# Tuning a nanobody against the relaxosome protein TraY

The target, TraY from Gammaproteobacteria: MRRMTTRPALGPCVSFKLDEDTHLKLVNAKERSGRSKAGEVVLRVKDHLLRYPDFYPTVTYKSVSFGPVVMARFDEDTNKKLIAAKNKSNRSKSHEVYLRLKAHLFEFPDFYSSEVEVIRRSVSET

The starting nanobody: QVQLQESGGGLVQAGGSLRLSCAASGNKRSIAVLGWYRQAPGKEREFVAAIAWIGSIEYADSVKGRFTISRDNAKNTVYLQMNSLKPEDTAVYYCASVVTGYWGQGTQVTVSS

Predicted starting complex, target first:
Amino acid sequence: MRRMTTRPALGPCVSFKLDEDTHLKLVNAKERSGRSKAGEVVLRVKDHLLRYPDFYPTVTYKSVSFGPVVMARFDEDTNKKLIAAKNKSNRSKSHEVYLRLKAHLFEFPDFYSSEVEVIRRSVSET
Amino acid sequence: QVQLQESGGGLVQAGGSLRLSCAASGNKRSIAVLGWYRQAPGKEREFVAAIAWIGSIEYADSVKGRFTISRDNAKNTVYLQMNSLKPEDTAVYYCASVVTGYWGQGTQVTVSS
Repeated sequence: MRRMTTRPALGPCVSFKLDEDTHLKLVNAKERSGRSKAGEVVLRVKDHLLRYPDFYPTVTYKSVSFGPVVMARFDEDTNKKLIAAKNKSNRSKSHEVYLRLKAHLFEFPDFYSSEVEVIRRSVSET
Repeated sequence: QVQLQESGGGLVQAGGSLRLSCAASGNKRSIAVLGWYRQAPGKEREFVAAIAWIGSIEYADSVKGRFTISRDNAKNTVYLQMNSLKPEDTAVYYCASVVTGYWGQGTQVTVSS
């Protein structure tokens, strides 16, 4: 099955394509954060899984057939949550990641960590 | 638990304006992204506009330039200002918690020629 050793703490690779708008948002976000593109994906999907273990959006966008390819590797705990979520939604793993990333980029144009919410200007209003 | 209450629908002449409101309650995650959808008789429900807590906004192409979505985070209320209304805007308008898939009861908007 696995022909090469993987680094410790890294899970299987998930590969998916992005529509142009989502890709632009991702690139802009990663440049502002200083992370790699894959790092931005991992952090955002991990956060989204914590916020929404089950994700049933009002619109389910189709998988993208043409566009930039993005790859990410998730830690074991995040991968376990992702598999649980995709099984409940009856989506592919890559489609689950795509939908969650797209939703997260819309909600949080910039995202630094779960402890430091990007809406800190609104914290005093709540 | 999410509760969504629309108001502001009614009958209006073509070219007129209406402002819809949606009062939302629920935990912060469940109301972080709110949106408007509409369903005309015999048609599928379609996206109109969405707004995130921090102000990110998206519109359907058919309403860009005519409709404006906004929200008051202190009141947990989202608004849809509808200008230059056309008969094809006639529909039941629904407020939704976009990421959770919960819907309000809907408010009728009827645009007469």

The site combines a target loop running from Tyr52 to Val59 with a patch around Phe106 and Glu107. Numbering is sequential along each chain, not an antibody scheme. Structures and binding outcomes here are all computed, not measured. Each candidate puts mutations into the template, meaning the best binder so far, and is compared with it.

## CDR3 and CDR2

The first candidate has arginine in place of Gly101, whose backbone hydrogen-bonds to that of the target's Tyr56. This variant shows far poorer predicted binding. It finds no reliable pose, possibly because such a close backbone approach leaves little room for a side chain.

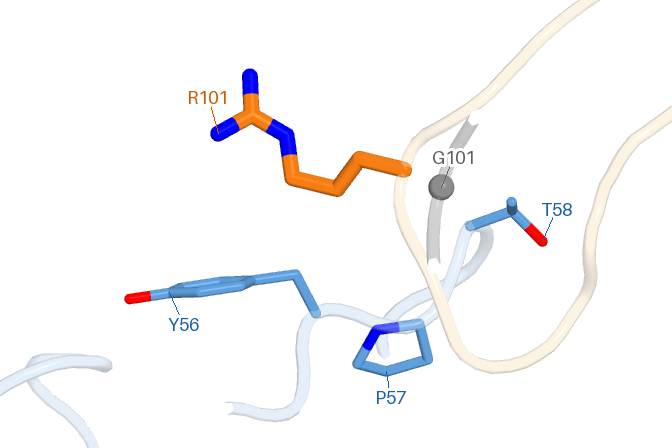
Arginine in place of Gly101 near the target's Tyr56, Pro57 and Thr58, with the old side chain gray, the new one orange and target residues blue. These views use one predicted model apiece and draw its polar contacts as dashes; the description keeps to bonds found in a majority of the models.

Next come phenylalanine in place of Ile54, which rests against the target's Glu107 and Phe108, and tyrosine in place of Val98, which bonds backbone to backbone with the target's Thr58. The predicted call is no real difference. Phe54 trades the target's Glu107 for Glu115, while Tyr98 keeps the bond and adds the target's Phe55 and Pro57. The extra contacts bring no net gain, so the template stays.

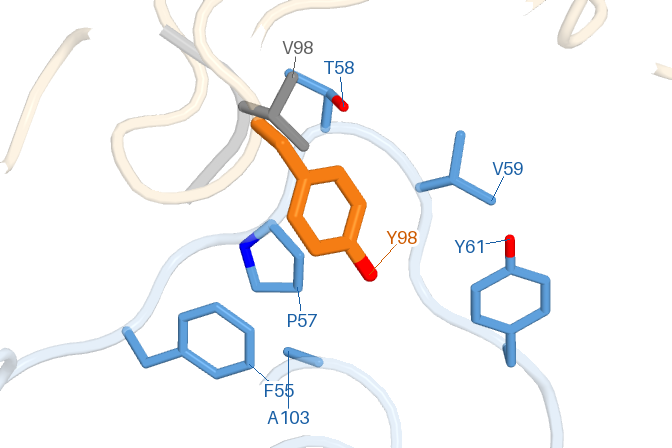
Tyrosine in place of Val98, with the target's Phe55, Pro57 and Thr58.

Another pair is leucine in place of Ile51 and arginine in place of Thr100, positions that only graze the target's Phe106 and Tyr56, respectively. With these, the binder is expected to grip far worse. No dependable pose emerges, and the light original contacts don't explain why.

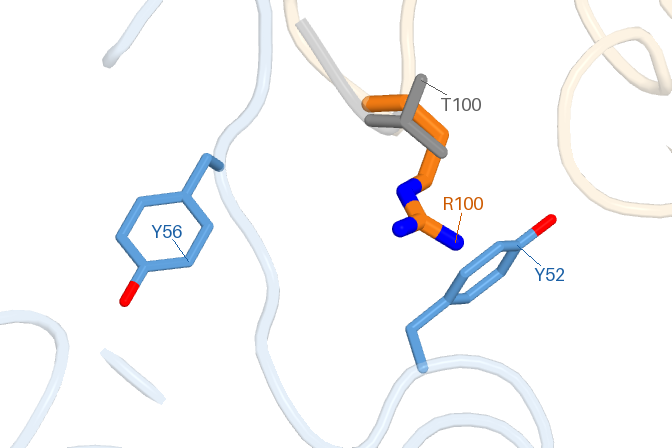
Arginine in place of Thr100, with the target's Tyr52 and Tyr56.

## The target's Arg51–Tyr52 patch and nearby loop

Now take phenylalanine in place of Arg29, which lies against the target's Arg51 and makes a backbone hydrogen bond to its Tyr52. The variant is predicted to bind more strongly and becomes the template. Phe29 keeps those contacts and also packs against that tyrosine. A compact nonpolar ring plausibly fits here, and it removes a positive charge from beside the target's arginine.

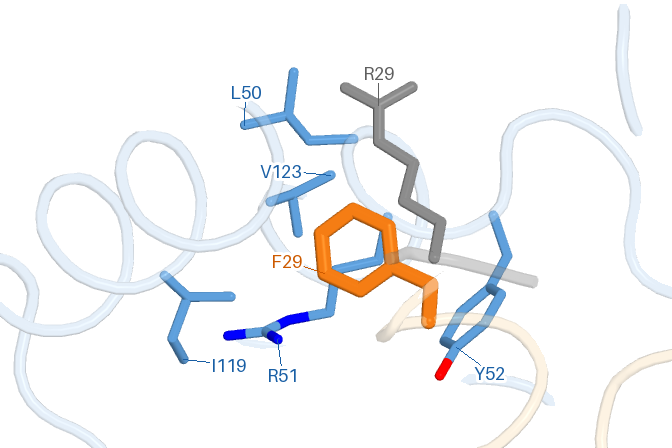
Phenylalanine in place of Arg29, with the target's Arg51 and Tyr52.

The next candidate has asparagine in place of Ser97, which brushes the target's Thr58, and alanine in place of Val98, that threonine's backbone partner. It shows far poorer modelled binding. There is no trustworthy pose; the CDR3 strand may be disturbed, but neither mutation can be singled out.

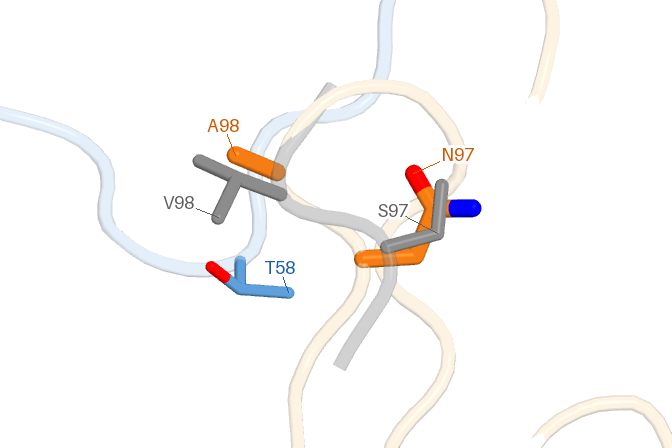
Asparagine in place of Ser97 and alanine in place of Val98, with the target's Thr58.

Consider tyrosine in place of Phe29, which packs against the target's Arg51 and Tyr52, plus serine in place of Thr100, at the fringe of the target's Tyr56. The computed call is far worse. Both mutations look conservative, yet the complex has no convincing arrangement to inspect for a cause.

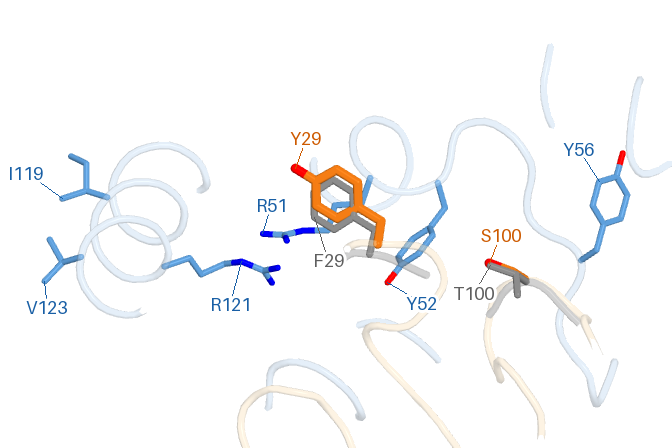
Tyrosine in place of Phe29 and serine in place of Thr100, with the target's Arg51, Tyr52 and Tyr56.

## Around the target's Phe106 and Thr58

Aspartate in place of Glu58 shortens a binder side chain that leans on the target's Phe106. With it, the predicted grip is about the same, and the template stays. Asp58 still reaches the ring, suggesting that the extra length matters little.

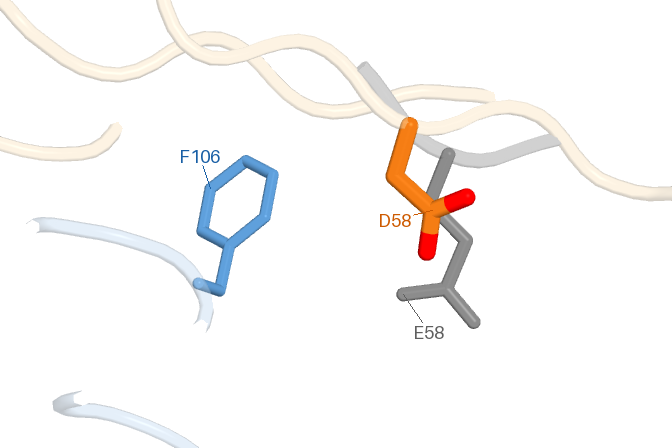
Aspartate in place of Glu58, with the target's Phe106.

Then come serine in place of Ala52, which contacts the target's Glu107, and methionine in place of Val99, which sits against the target's Tyr52 and Phe55. This variant is predicted to bind far more strongly, and both mutations enter the template. Ser52 retains its contact. Met99 keeps both aromatic partners and also reaches the target's Ala103 and Glu107, while the binder's Ser56 picks up the target's Pro109. A long, flexible, nonpolar side chain bridging the two patches is an appealing explanation, but neither mutation is tested alone.

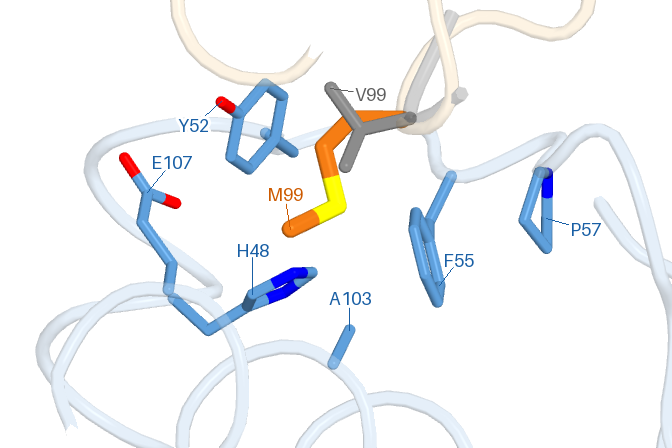
Methionine in place of Val99, with the target's Tyr52, Phe55, Ala103 and Glu107.

Aspartate in place of Ser97 puts a charge at a position that just skims the target's Thr58. The variant shows far poorer predicted binding. Asp97 skims it too, but the binder's Phe29 loses its packing and hydrogen bond at the target's Arg51 and Tyr52. A larger polar group here may shift the loops, which would also fit the earlier asparagine candidate.

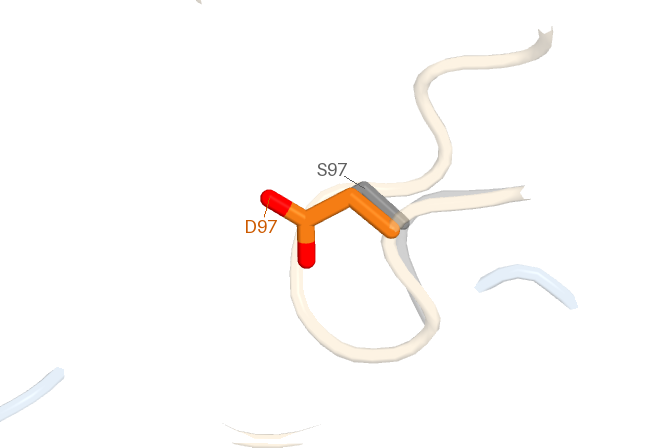
Aspartate in place of Ser97, with no target residue close enough to draw.

Glycine in place of Ala50 removes a methyl group that meets the target's Phe106. The modelled call is little difference, so alanine stays. Gly50 hardly reaches the ring, and the binder's Ser56 stops packing against it, so those small contacts seem dispensable.

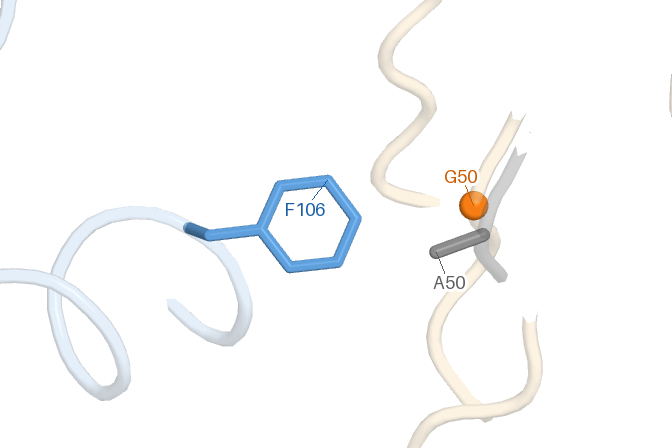
Glycine in place of Ala50, with the target's Phe106.

Threonine in place of Val98 changes the residue whose backbone pairs with the target's Thr58. With it, the binder is expected to grip worse. The bond survives, so contacts don't explain the drop. Perhaps this position prefers substantial hydrophobic surface, which valine and tyrosine offer and threonine and alanine offer less of.

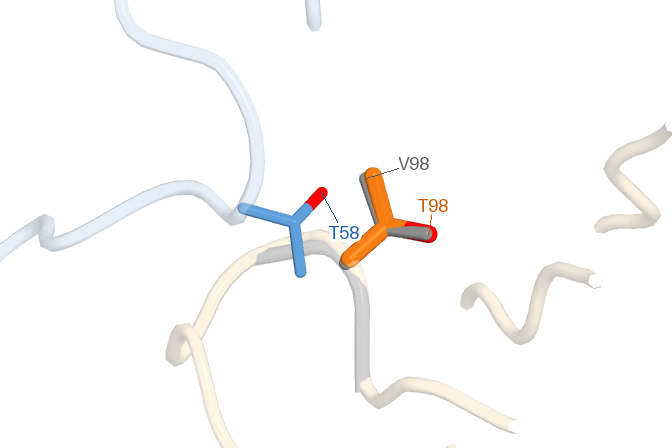
Threonine in place of Val98, with the target's Thr58.

## The CDR1 edge

This candidate has tryptophan in place of Phe29, on the target's Arg51 and Tyr52, and leucine in place of Ile54, on the target's Phe108. It is predicted to bind less strongly than the template. Both new residues keep those partners, but the binder's Met99 loses the target's Glu107. The bigger ring may nudge the interface, though the leucine could be responsible.

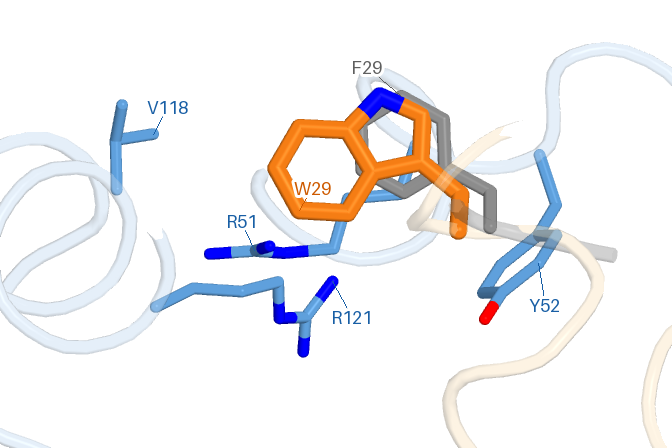
Tryptophan in place of Phe29, with the target's Arg51 and Tyr52.

Isoleucine in place of Lys28 replaces a side chain in faint contact with the target's Arg121 and Glu125. The variant shows poorer computed binding. Ile28 makes no lasting target contact, although the binder's Thr100 gains the target's Tyr52. The shorter residue may simply lack the reach.

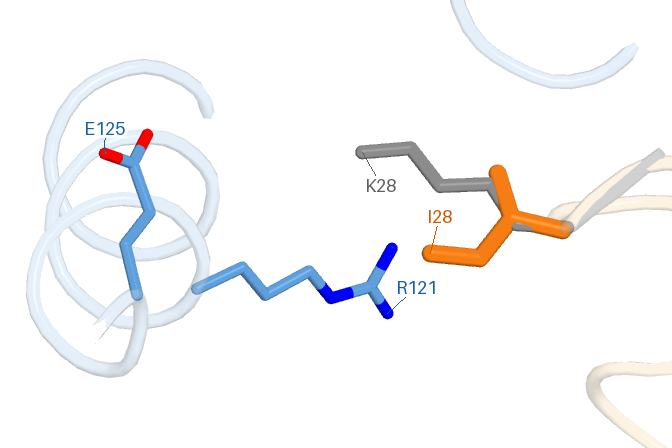
Isoleucine in place of Lys28, with the target's Arg121 and Glu125.

Next are asparagine in place of that same lightly engaged Lys28 and tyrosine in place of Phe29, again at the target's Arg51 and Tyr52. The predicted call is worse. Tyr29 preserves the phenylalanine's contacts, while Asn28 has no consistent partner. That echoes the isoleucine, but the tyrosine's added hydroxyl may also cost something.

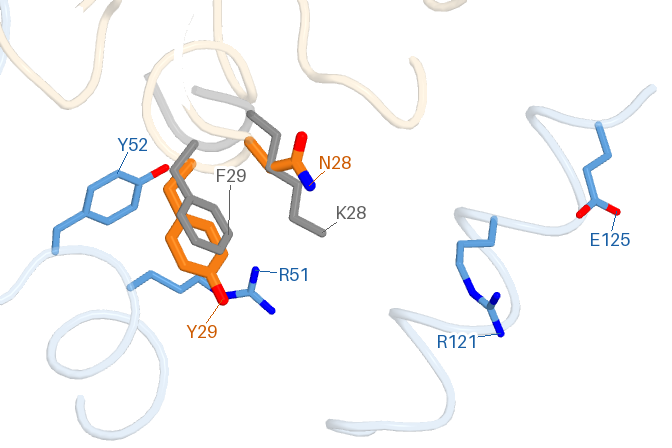
Asparagine in place of Lys28 and tyrosine in place of Phe29, with the target's Arg51, Tyr52, Arg121 and Glu125.

Tyrosine in place of Lys28 brings a ring to the position bordering the target's Arg121 and Glu125. With it, the modelled grip is about the same, and lysine stays. Tyr28 grazes the target's Arg51 and Glu107 instead, suggesting that reach matters more than positive charge.

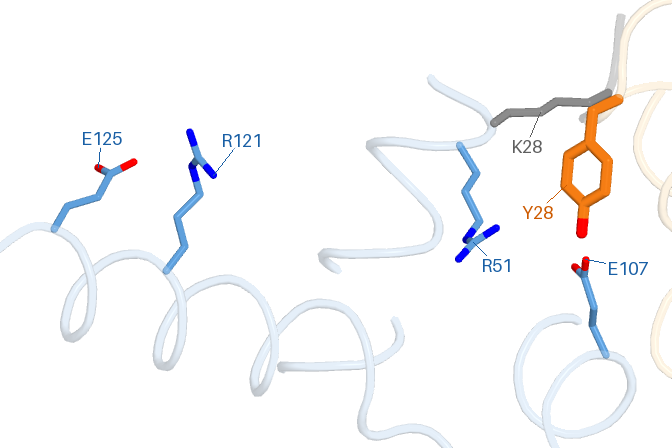
Tyrosine in place of Lys28, with the target's Arg51, Glu107, Arg121 and Glu125.

## Hydrogen bonds to the target's backbone

Phenylalanine in place of Gly101 revisits the backbone pairing with the target's Tyr56. The variant is predicted to bind far less strongly. As with arginine, no reliable pose appears, pointing to crowding or a backbone shape that needs glycine.

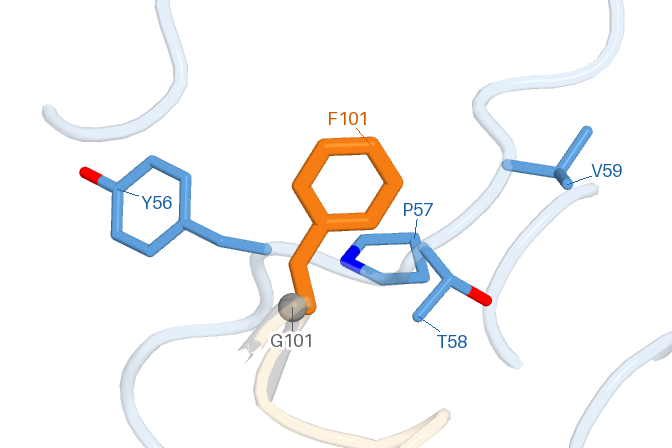
Phenylalanine in place of Gly101, overlaid on the template's pose near the target's Tyr56, Pro57 and Thr58.

Aspartate in place of Ser56 alters a binder residue that hydrogen-bonds to the backbone of the target's Phe106 and nestles against it and Pro109. This variant shows far poorer predicted binding. The pose becomes uncertain. A carboxylate cannot donate a hydrogen bond as serine's hydroxyl can, and it may be repelled by the target's Glu107.

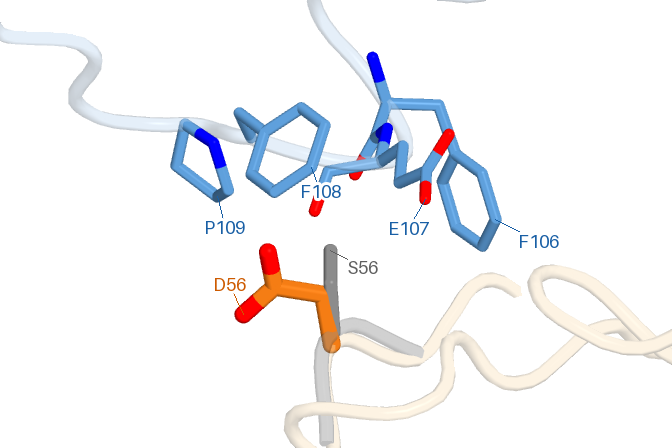
Aspartate in place of Ser56, overlaid on the template's pose near the target's Phe106, Glu107 and Pro109.

## What TraY wants from a binder

The best design carries Phe29, Ser52 and Met99, and is predicted to bind far better than the start, with a confidently modelled interface: QVQLQESGGGLVQAGGSLRLSCAASGNKFSIAVLGWYRQAPGKEREFVAAISWIGSIEYADSVKGRFTISRDNAKNTVYLQMNSLKPEDTAVYYCASVMTGYWGQGTQVTVSS

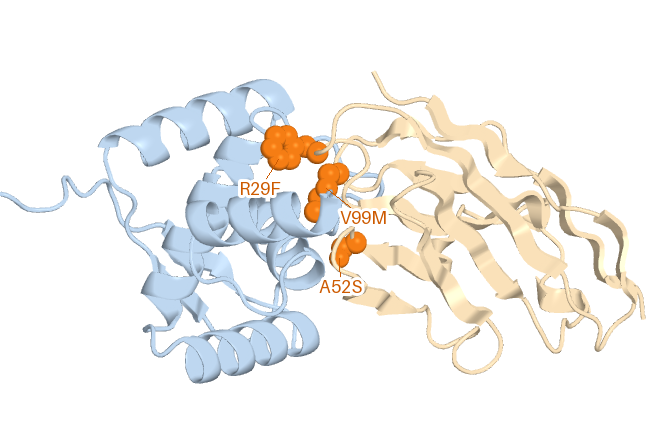
The final complex, with the target pale blue, the binder pale orange and the side chains that differ from the start as orange spheres.

The predictions favor phenylalanine at binder position 29, against the target's Arg51 and Tyr52. They also favor methionine at 99, spanning the target's Tyr52, Phe55, Ala103 and Glu107, together with serine at 52.

Along the target's loop, they favor keeping the binder's backbone bonds from Val98 to Thr58 and from Gly101 to Tyr56, with a small Ser97 alongside. The framework's Tyr37 and Trp103 also contact the target's Thr58, but are never varied. At the target's Phe106, the binder's Ser56 looks worth keeping as a small hydrogen-bond donor, while binder positions 50 and 58 tolerate shortening. A long side chain seems preferred at 28.

The predictions argue against bulk at binder position 101, aspartate at 56 or 97, threonine at 98 and isoleucine at 28. Tyrosine or tryptophan at 29 and mutations at 100 also warrant caution, though they appear only alongside other changes.